The starting design is an antibody Fv modelled against a bacterial DUF1801 domain-containing protein.

Target: MSPAPQPHIPEVEAWFATTGDREPDLRAVDALIREHAPHLRPAMSGDMIGYGLIDYRPRSAKETRQLPILSLANQKRHMSLYACAVIDGEYVAELYADRLGSVSCGKSCIRFTRADRLDQAGLAEMLATIDERYARGDTLYG

Starting design: VH: DVQLQESGPGLVKPSQSLSLTCTVTGYSIPDALFWNWIRQFPGNKLEWMGYIGNQGYTYYNPSLKSRISITRDTSKNQFFLQLNSVTTEDTATYYCAIMRRRSDYWGQGTLVTVSA VL: DIVLTQSPTIMSVSPGEKVTLTCSASSSVDSNNFYWYQQKPGSSPKVWIYSTSKLASGVPARFSGSGSGTSYSLTISSMEAEDAASYFCLQTSLDGWTFGGGTKLELK

Structure prediction before any mutation:
Amino acid sequence: MSPAPQPHIPEVEAWFATTGDREPDLRAVDALIREHAPHLRPAMSGDMIGYGLIDYRPRSAKETRQLPILSLANQKRHMSLYACAVIDGEYVAELYADRLGSVSCGKSCIRFTRADRLDQAGLAEMLATIDERYARGDTLYG
Amino acid sequence: DVQLQESGPGLVKPSQSLSLTCTVTGYSIPDALFWNWIRQFPGNKLEWMGYIGNQGYTYYNPSLKSRISITRDTSKNQFFLQLNSVTTEDTATYYCAIMRRRSDYWGQGTLVTVSA
Amino acid sequence: DIVLTQSPTIMSVSPGEKVTLTCSASSSVDSNNFYWYQQKPGSSPKVWIYSTSKLASGVPARFSGSGSGTSYSLTISSMEAEDAASYFCLQTSLDGWTFGGGTKLELK
Repeated sequence: MSPAPQPHIPEVEAWFATTGDREPDLRAVDALIREHAPHLRPAMSGDMIGYGLIDYRPRSAKETRQLPILSLANQKRHMSLYACAVIDGEYVAELYADRLGSVSCGKSCIRFTRADRLDQAGLAEMLATIDERYARGDTLYG
Repeated sequence: DVQLQESGPGLVKPSQSLSLTCTVTGYSIPDALFWNWIRQFPGNKLEWMGYIGNQGYTYYNPSLKSRISITRDTSKNQFFLQLNSVTTEDTATYYCAIMRRRSDYWGQGTLVTVSA
Repeated sequence: DIVLTQSPTIMSVSPGEKVTLTCSASSSVDSNNFYWYQQKPGSSPKVWIYSTSKLASGVPARFSGSGSGTSYSLTISSMEAEDAASYFCLQTSLDGWTFGGGTKLELK
């Protein structure tokens, strides 16, 4: 028996409440992220759920910013999973593009219209790969 | 320098199992993503047989699904093909490959002949 | 199972000529999951074009790819001797990855 997923913090729950008919799909993807990438802690990042917020300071900036490794977004024509992780100079989303299902895949963006169009096994493998690299301290930015 | 080397018997009798090993050098296991077996028949037709992924998930060509098994030993940087119940139609050059979208690494190939 | 058909099986081309190789699919293929492979005699195949139109590492700029749905092509703007090889299309789908039968490109 798998443990029940922990409730999200109030800000994330409020975000789900704004997503209308897409809420079940967004919650399904969130559940997969939390199951397979548990080290990537969720928090709000702008208008998206960010997973694995890390401190980042570009050389030209004085301030540290927080950037998510994964982001889940609700957009006008589709939902998006952003995966900003890079392995050996290639975006992980591009490396996994052949196994993610009926989706539109850019460099770091996986666009989908329904959660059931995603291949859960391929997505699970991608998420677990990112989580493993993050947990062992690898640099994931490109 | 990444190198892949296929090894195993070059001759297998019908109804037996074909077993091959791919040994990878010059590449760390954490960096390997998709470990494929591909074969090329006489007449140059290519067939993707299946792969094993970075997290151990397997994905097989449906035409082979009942007879194929791909496994790996990450501590030895090796992965393996087993094809059961072979016939003469399984005679081919077998390649192991790490297939990435922008670039890939292939072994040199090994001919396996299935003959009585 | 998606069948990829390449014809002709052999094409002879003079140096400097434009070359177009075609690949037809039995049903629609996602263009992000469509590839071309090159294989020279005695060597293993290597990825040449990925995502329909993107050149793999080290591929000369005279190569290009295009297509969508069931119809795809590889173009060489000006044939060179080193381009003589067999070219295979590949589609990747969850129902199984399939290669085309190949076109052998020869220098006339």

Binder residues are marked HC (heavy chain) or LC (light chain), and unmarked residues belong to the target. Numbering runs sequentially along each chain. All structures and binding effects here are computed, not measured.

The Fv covers two helical stretches and an acidic loop. CDR-H2 lies along the helix from Ala121 to Arg133, while HC Asp31 pairs with Arg133. HC Leu33 and HC Phe34 rest on the shorter helix around Leu95. Three CDR-H3 arginines reach Asp88, Glu90 and Asp98, and the light chain gathers around Asp98 and Arg99.

## Step 1: HC 55 and LC 32

We change HC Gln55 to Lys and LC Asn32 to Glu. The glutamine packs on Glu125 and Ala128 and hydrogen-bonds to Glu132 and, through backbone, Glu125; the asparagine only grazes Cys105. The variant is predicted to bind far more weakly. No reliable pose emerges, and either new charge could be responsible.

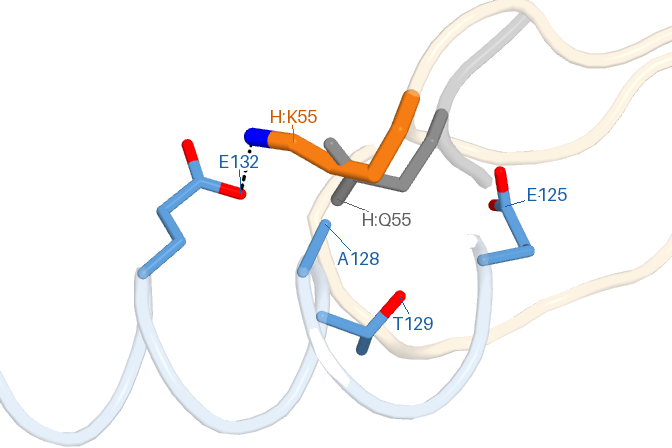
HC Gln55 to Lys beside Glu125, Ala128, Thr129 and Glu132, with the old side chain gray, the new one orange and target residues blue. The close-ups each come from a single predicted structure, whose polar contacts are dashed; the discussion ignores those that don't recur across predictions.

## Step 2: HC 31 and HC 55

HC Asp31 to His replaces the salt-bridge partner of Arg133, and HC Gln55 to Asn shortens the amide that reaches Glu132. Predicted affinity decreases sharply. The model cannot place this variant with confidence; lost charge, lost reach or both may be the cause.

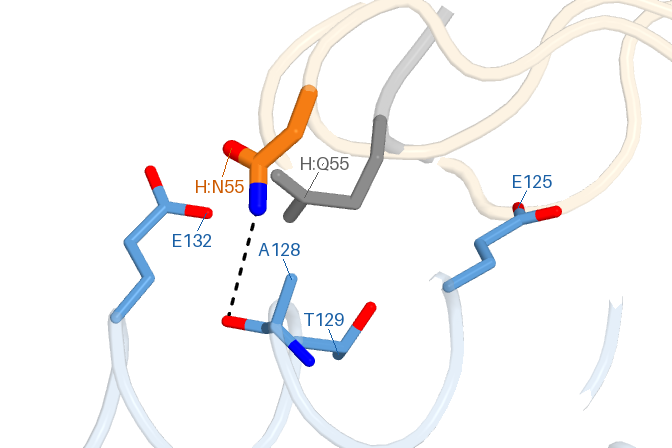
HC Gln55 to Asn, with Glu125, Ala128, Thr129 and Glu132.

## Step 3: HC 100

HC Arg100, which forms a salt bridge with Asp88, becomes Pro. Computed binding goes down steeply, leaving no dependable pose. Proline removes the charge and restricts the backbone, and either could unsettle CDR-H3.

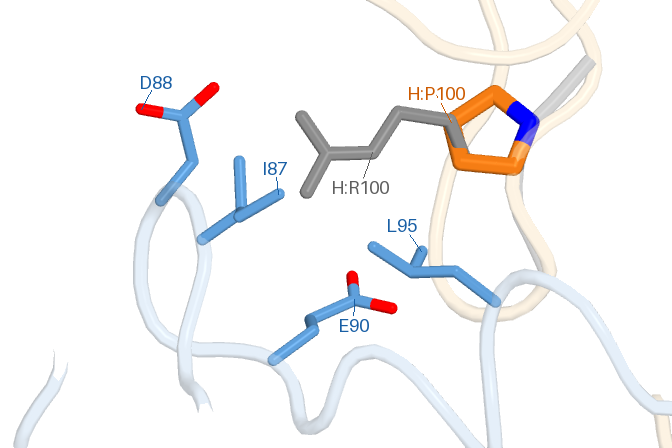
HC Arg100 to Pro, overlaid on the earlier pose near Ile87, Asp88, Glu90 and Leu95.

## Step 4: HC 57

HC Tyr57 to Phe removes the hydroxyl from a ring lying on Ala121, Ala124 and Glu125. Predicted affinity increases, making this the best design so far. The ring keeps its packing, and the residue adds a backbone hydrogen bond to Glu125. HC Arg101 gains contact with Ala97, while LC Asn33 leaves Asp98. The alanine patch may have little use for a hydroxyl.

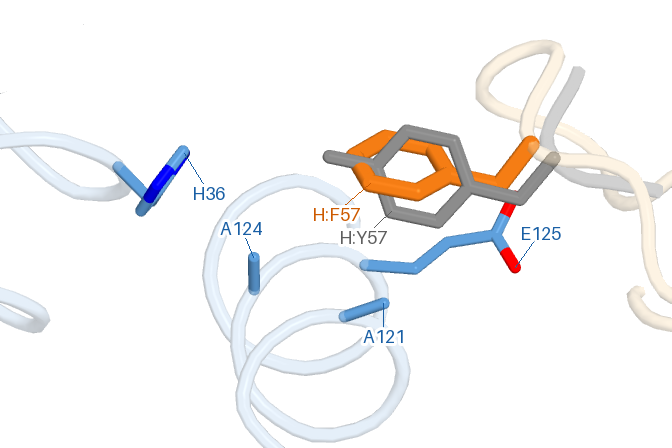
HC Tyr57 to Phe, with His36, Ala121, Ala124 and Glu125.

## Step 5: HC 102

Next comes HC Arg102 to His, where the arginine packs against Glu90 and forms a salt bridge with it. The substitution is predicted to be deleterious. Histidine manages only a hydrogen bond to Glu90, and the new Glu125 and Ala97 contacts of step 4 disappear. A short, mostly neutral side chain probably suits this acidic loop less well.

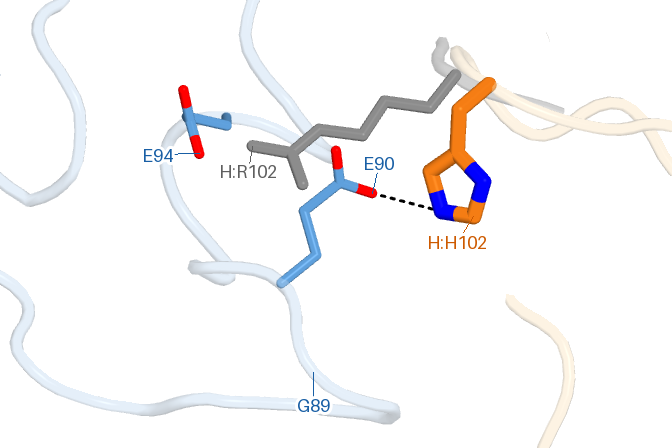
HC Arg102 to His, with Gly89, Glu90 and Glu94.

## Step 6: HC 35 and LC 97

This step pairs HC Trp35 to Leu with LC Trp97 to Tyr. The first tryptophan has no stable target contact, and the second brushes Asp98. Computed binding goes up, and both substitutions are carried forward.

LC Tyr97 hydrogen-bonds to Asp98, LC Asn33 returns to that residue, and LC Leu94 bonds to it backbone to backbone. HC Leu35 stays off the target. The step 4 gains at Glu125 and Ala97 vanish, as does a salt bridge from HC Arg100 to Glu90. A closer light-chain fit may outweigh these losses, though this step cannot separate the two substitutions.

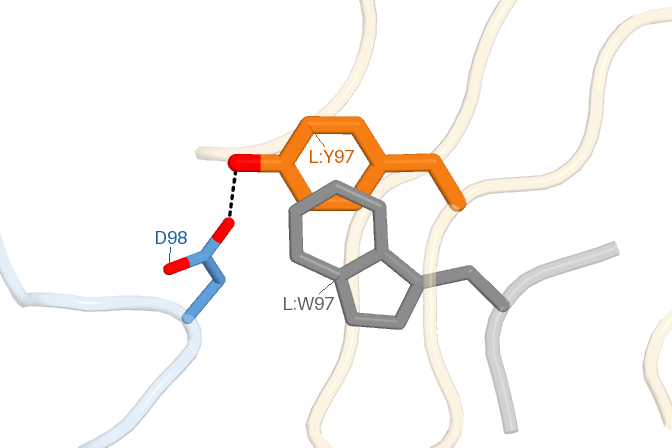
LC Trp97 to Tyr beside Asp98.

## Step 7: LC 93

LC Ser93, in light contact with Asp98 and Arg99, changes to Ala. The design is predicted to bind much more weakly. Alanine still grazes Asp98, so the contacts hardly explain the drop. Perhaps the serine hydroxyl helps shape CDR-L3.

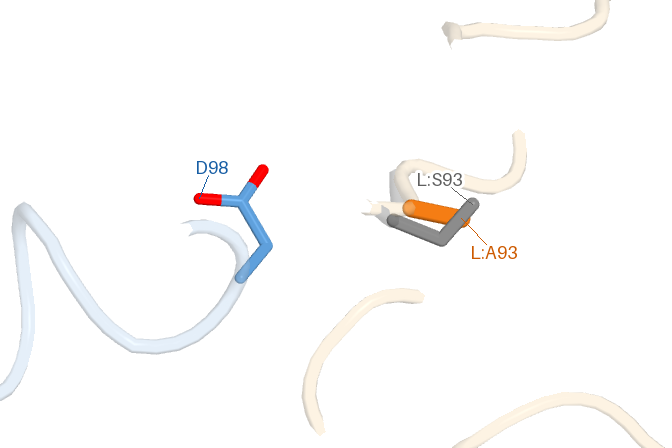
LC Ser93 to Ala beside Asp98.

## Step 8: LC 97

LC Tyr97 to Trp restores the original residue in place of a hydrogen-bond donor to Asp98, with HC Leu35 retained. There is a large decrease in predicted affinity. Tryptophan packs on Asp98 without that bond, and its bulk may fit poorly. The leucine alone therefore does not deliver the gain of step 6.

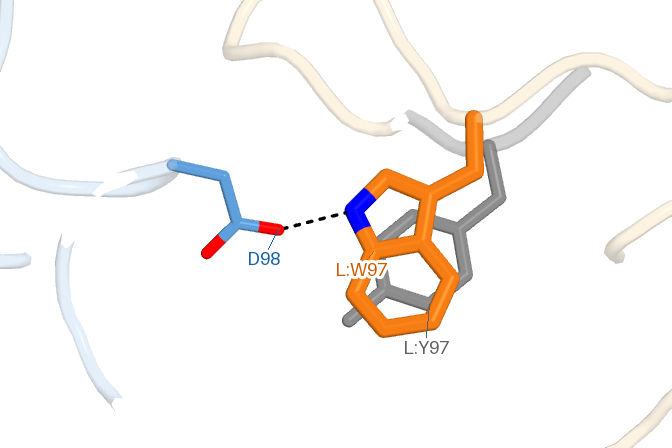
LC Tyr97 to Trp beside Asp98.

## Step 9: HC 55 and HC 101

The substitutions are HC Gln55 to His and HC Arg101 to Gly. The glutamine spans the helix from Glu125 to Glu132, hydrogen-bonding at both ends, and the arginine lies against Glu94 and Leu95. Together they are predicted to be strongly deleterious. No trustworthy pose results. Glycine strips away packing and may loosen CDR-H3, but histidine could contribute too.

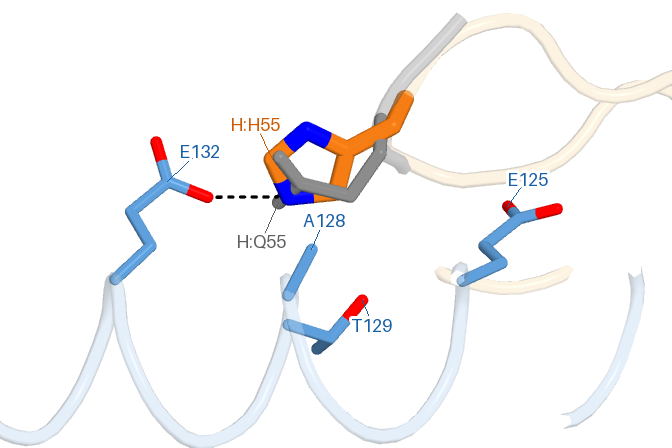
HC Gln55 to His, with Glu125, Ala128, Thr129 and Glu132.

## Step 10: HC 27 and LC 93

HC Tyr27 to Val accompanies LC Ser93 to Leu. Both old contacts are now faint, the tyrosine's with Asp88 and the serine's with Asp98 and Arg99. Computed binding goes down.

Neither new residue holds a target contact. The heavy chain gains bonds to Tyr96 and Glu125 and trades a backbone bond to Arg133 for a salt bridge, but LC Asn33 and LC Leu94 lose their step 6 contacts with Asp98. A disturbed CDR-L3 would fit step 7, although the valine may share the blame.

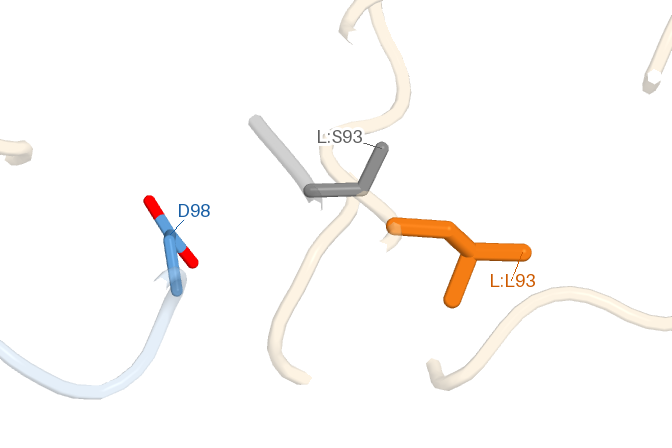
LC Ser93 to Leu beside Asp98.

## Step 11: HC 57

HC Phe57 to Tyr returns the hydroxyl to the ring on Ala121, Ala124 and Glu125. This is predicted to be roughly neutral, and phenylalanine stays. Tyrosine loses contact with Ala124, while HC Arg101 picks up Glu90. The advantage seen in step 4 appears to depend on the surrounding sequence.

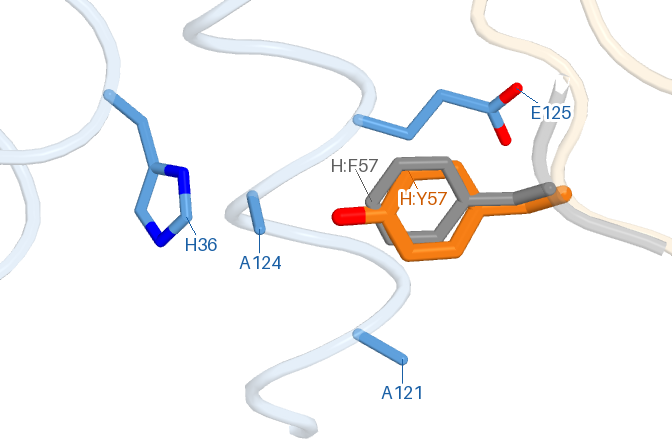
HC Phe57 to Tyr, with His36, Ala121, Ala124 and Glu125.

## Step 12: HC 51 and HC 102

We take HC Tyr51 to Asp and HC Arg102 to Lys. The tyrosine packs on Arg99, and the arginine pairs with Glu90. Predicted affinity is essentially unchanged, and neither is kept. HC Asp51 forms a salt bridge with Arg99, whereas HC Lys102 only skims Gly89 and Glu90. HC Phe34 gains Arg99, and LC Leu94 loses Gly101. One ion pair may simply offset the other.

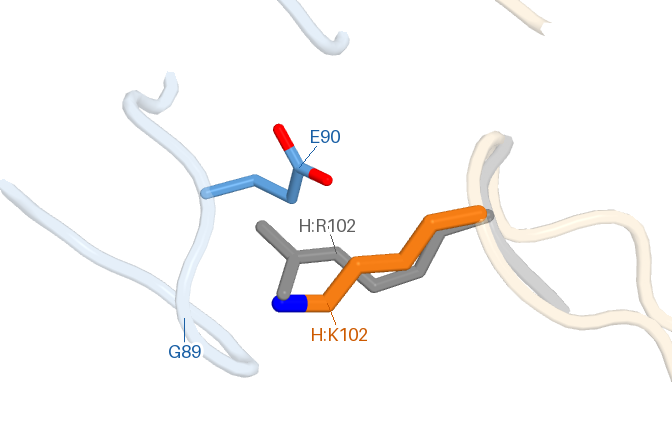
HC Arg102 to Lys, with Gly89 and Glu90.

## Step 13: HC 33 and LC 33

HC Leu33 to Ala trims a side chain resting on Leu95, and LC Asn33 to Arg lengthens one resting on Asp98. The pair is predicted to bind more weakly.

Alanine no longer reaches Leu95. The arginine packs on Asp98 and hydrogen-bonds to the backbones of Asp98 and Gly101. HC Arg101 and LC Tyr35 also bond to Asp98, and HC Asp31 pairs with Arg133, but LC Leu94 and LC Tyr97 lose their Asp98 hydrogen bonds. The new polar contacts apparently fail to repay the lost packing and rearrangement.

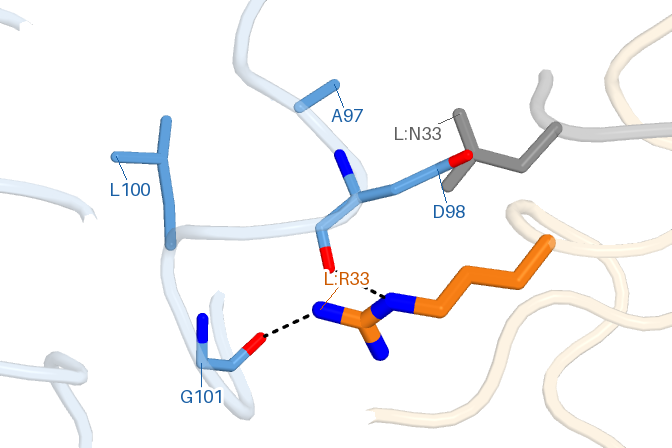
LC Asn33 to Arg, with Ala97, Asp98, Leu100 and Gly101.

## Step 14: HC 31 and HC 34

HC Asp31 to Tyr comes with HC Phe34 to Tyr. The aspartate has a backbone hydrogen bond to Arg133 and a salt bridge with Arg136; the phenylalanine sits on Leu95 and Tyr96. Computed binding goes far down, and the pose becomes uncertain. Losing an acid beside two arginines could be costly, as could pushing a hydroxyl into a nonpolar contact.

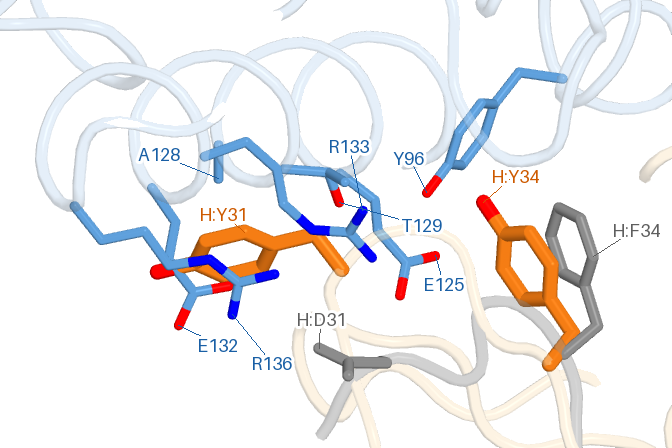
HC Asp31 to Tyr and HC Phe34 to Tyr, overlaid on the earlier pose near Tyr96, Glu125, Thr129, Arg133 and Arg136.

## Step 15: HC 54 and LC 97

Here we combine HC Asn54 to Gly with LC Tyr97 to Phe. The asparagine hydrogen-bonds to Thr129 and, through backbone, Glu125; the tyrosine hydrogen-bonds to Asp98. The variant is predicted to bind more tightly and becomes the best design so far.

Glycine keeps the Glu125 bond, and phenylalanine just grazes Asp98 and Arg99. HC Asp31 gains a salt bridge with Arg133, while HC Gln55 loses its Glu125 packing and Glu132 bond, and HC Phe57 leaves Ala121. The contacts do not readily explain the gain, though glycine may let CDR-H2 settle differently. The LC Tyr97 hydrogen bond is dispensable here, so ring size may matter more.

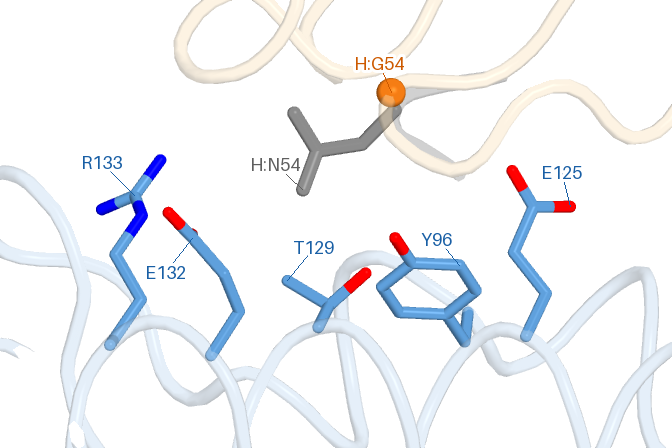
HC Asn54 to Gly, with Tyr96, Glu125, Thr129, Glu132 and Arg133.

## Step 16: HC 53 and HC 102

HC Gly53 to Leu is joined by HC Arg102 to Trp. The glycine lies just within reach of Glu125, and the arginine engages both Glu90 and the Gly89 backbone. Predicted affinity decreases greatly. With no credible pose, we can only suspect crowding by leucine, the lost salt bridge, or both.

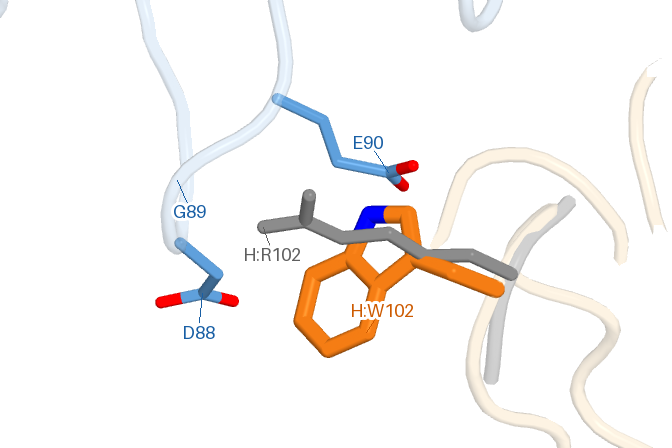
HC Arg102 to Trp, overlaid on the earlier pose near Asp88, Gly89 and Glu90.

## The resulting design

The best design overall comes from step 15 and carries HC Trp35 to Leu, HC Asn54 to Gly, HC Tyr57 to Phe and LC Trp97 to Phe. It is predicted to bind far more tightly than the start, with moderate confidence in the modelled interface.

Final design: VH: DVQLQESGPGLVKPSQSLSLTCTVTGYSIPDALFLNWIRQFPGNKLEWMGYIGGQGFTYYNPSLKSRISITRDTSKNQFFLQLNSVTTEDTATYYCAIMRRRSDYWGQGTLVTVSA VL: DIVLTQSPTIMSVSPGEKVTLTCSASSSVDSNNFYWYQQKPGSSPKVWIYSTSKLASGVPARFSGSGSGTSYSLTISSMEAEDAASYFCLQTSLDGFTFGGGTKLELK

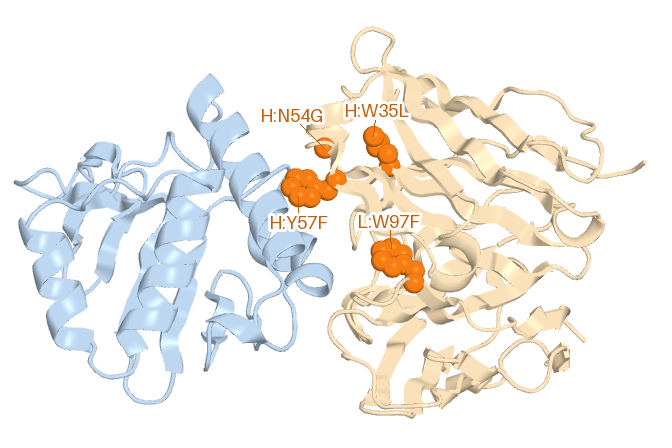
The final complex, with the target pale blue, the binder pale orange and side chains that differ from the start as orange spheres.

## What this target wants

The predictions favor complementary charges at two sites: HC Arg100 and HC Arg102 against Asp88 and Glu90, and HC Asp31 against Arg133 and Arg136. Between them, HC Phe34 covers Leu95 and Tyr96, and HC Arg101 packs on Glu94 and Leu95. Along the longer helix, they favor HC Gly54, HC Gln55 and an aromatic ring at HC 57. Around Asp98 and Arg99, LC Thr92, LC Ser93 and LC Leu94 supply hydrogen bonds and packing, with Phe or Tyr preferred at LC 97.

The clearest things to avoid, each tested alone, are Pro at HC 100, His at HC 102, Ala at LC 93 and, alongside HC Leu35, Trp at LC 97. Replacing HC Asp31 or HC Gln55 also fares poorly in the predictions, but that evidence comes only from paired substitutions.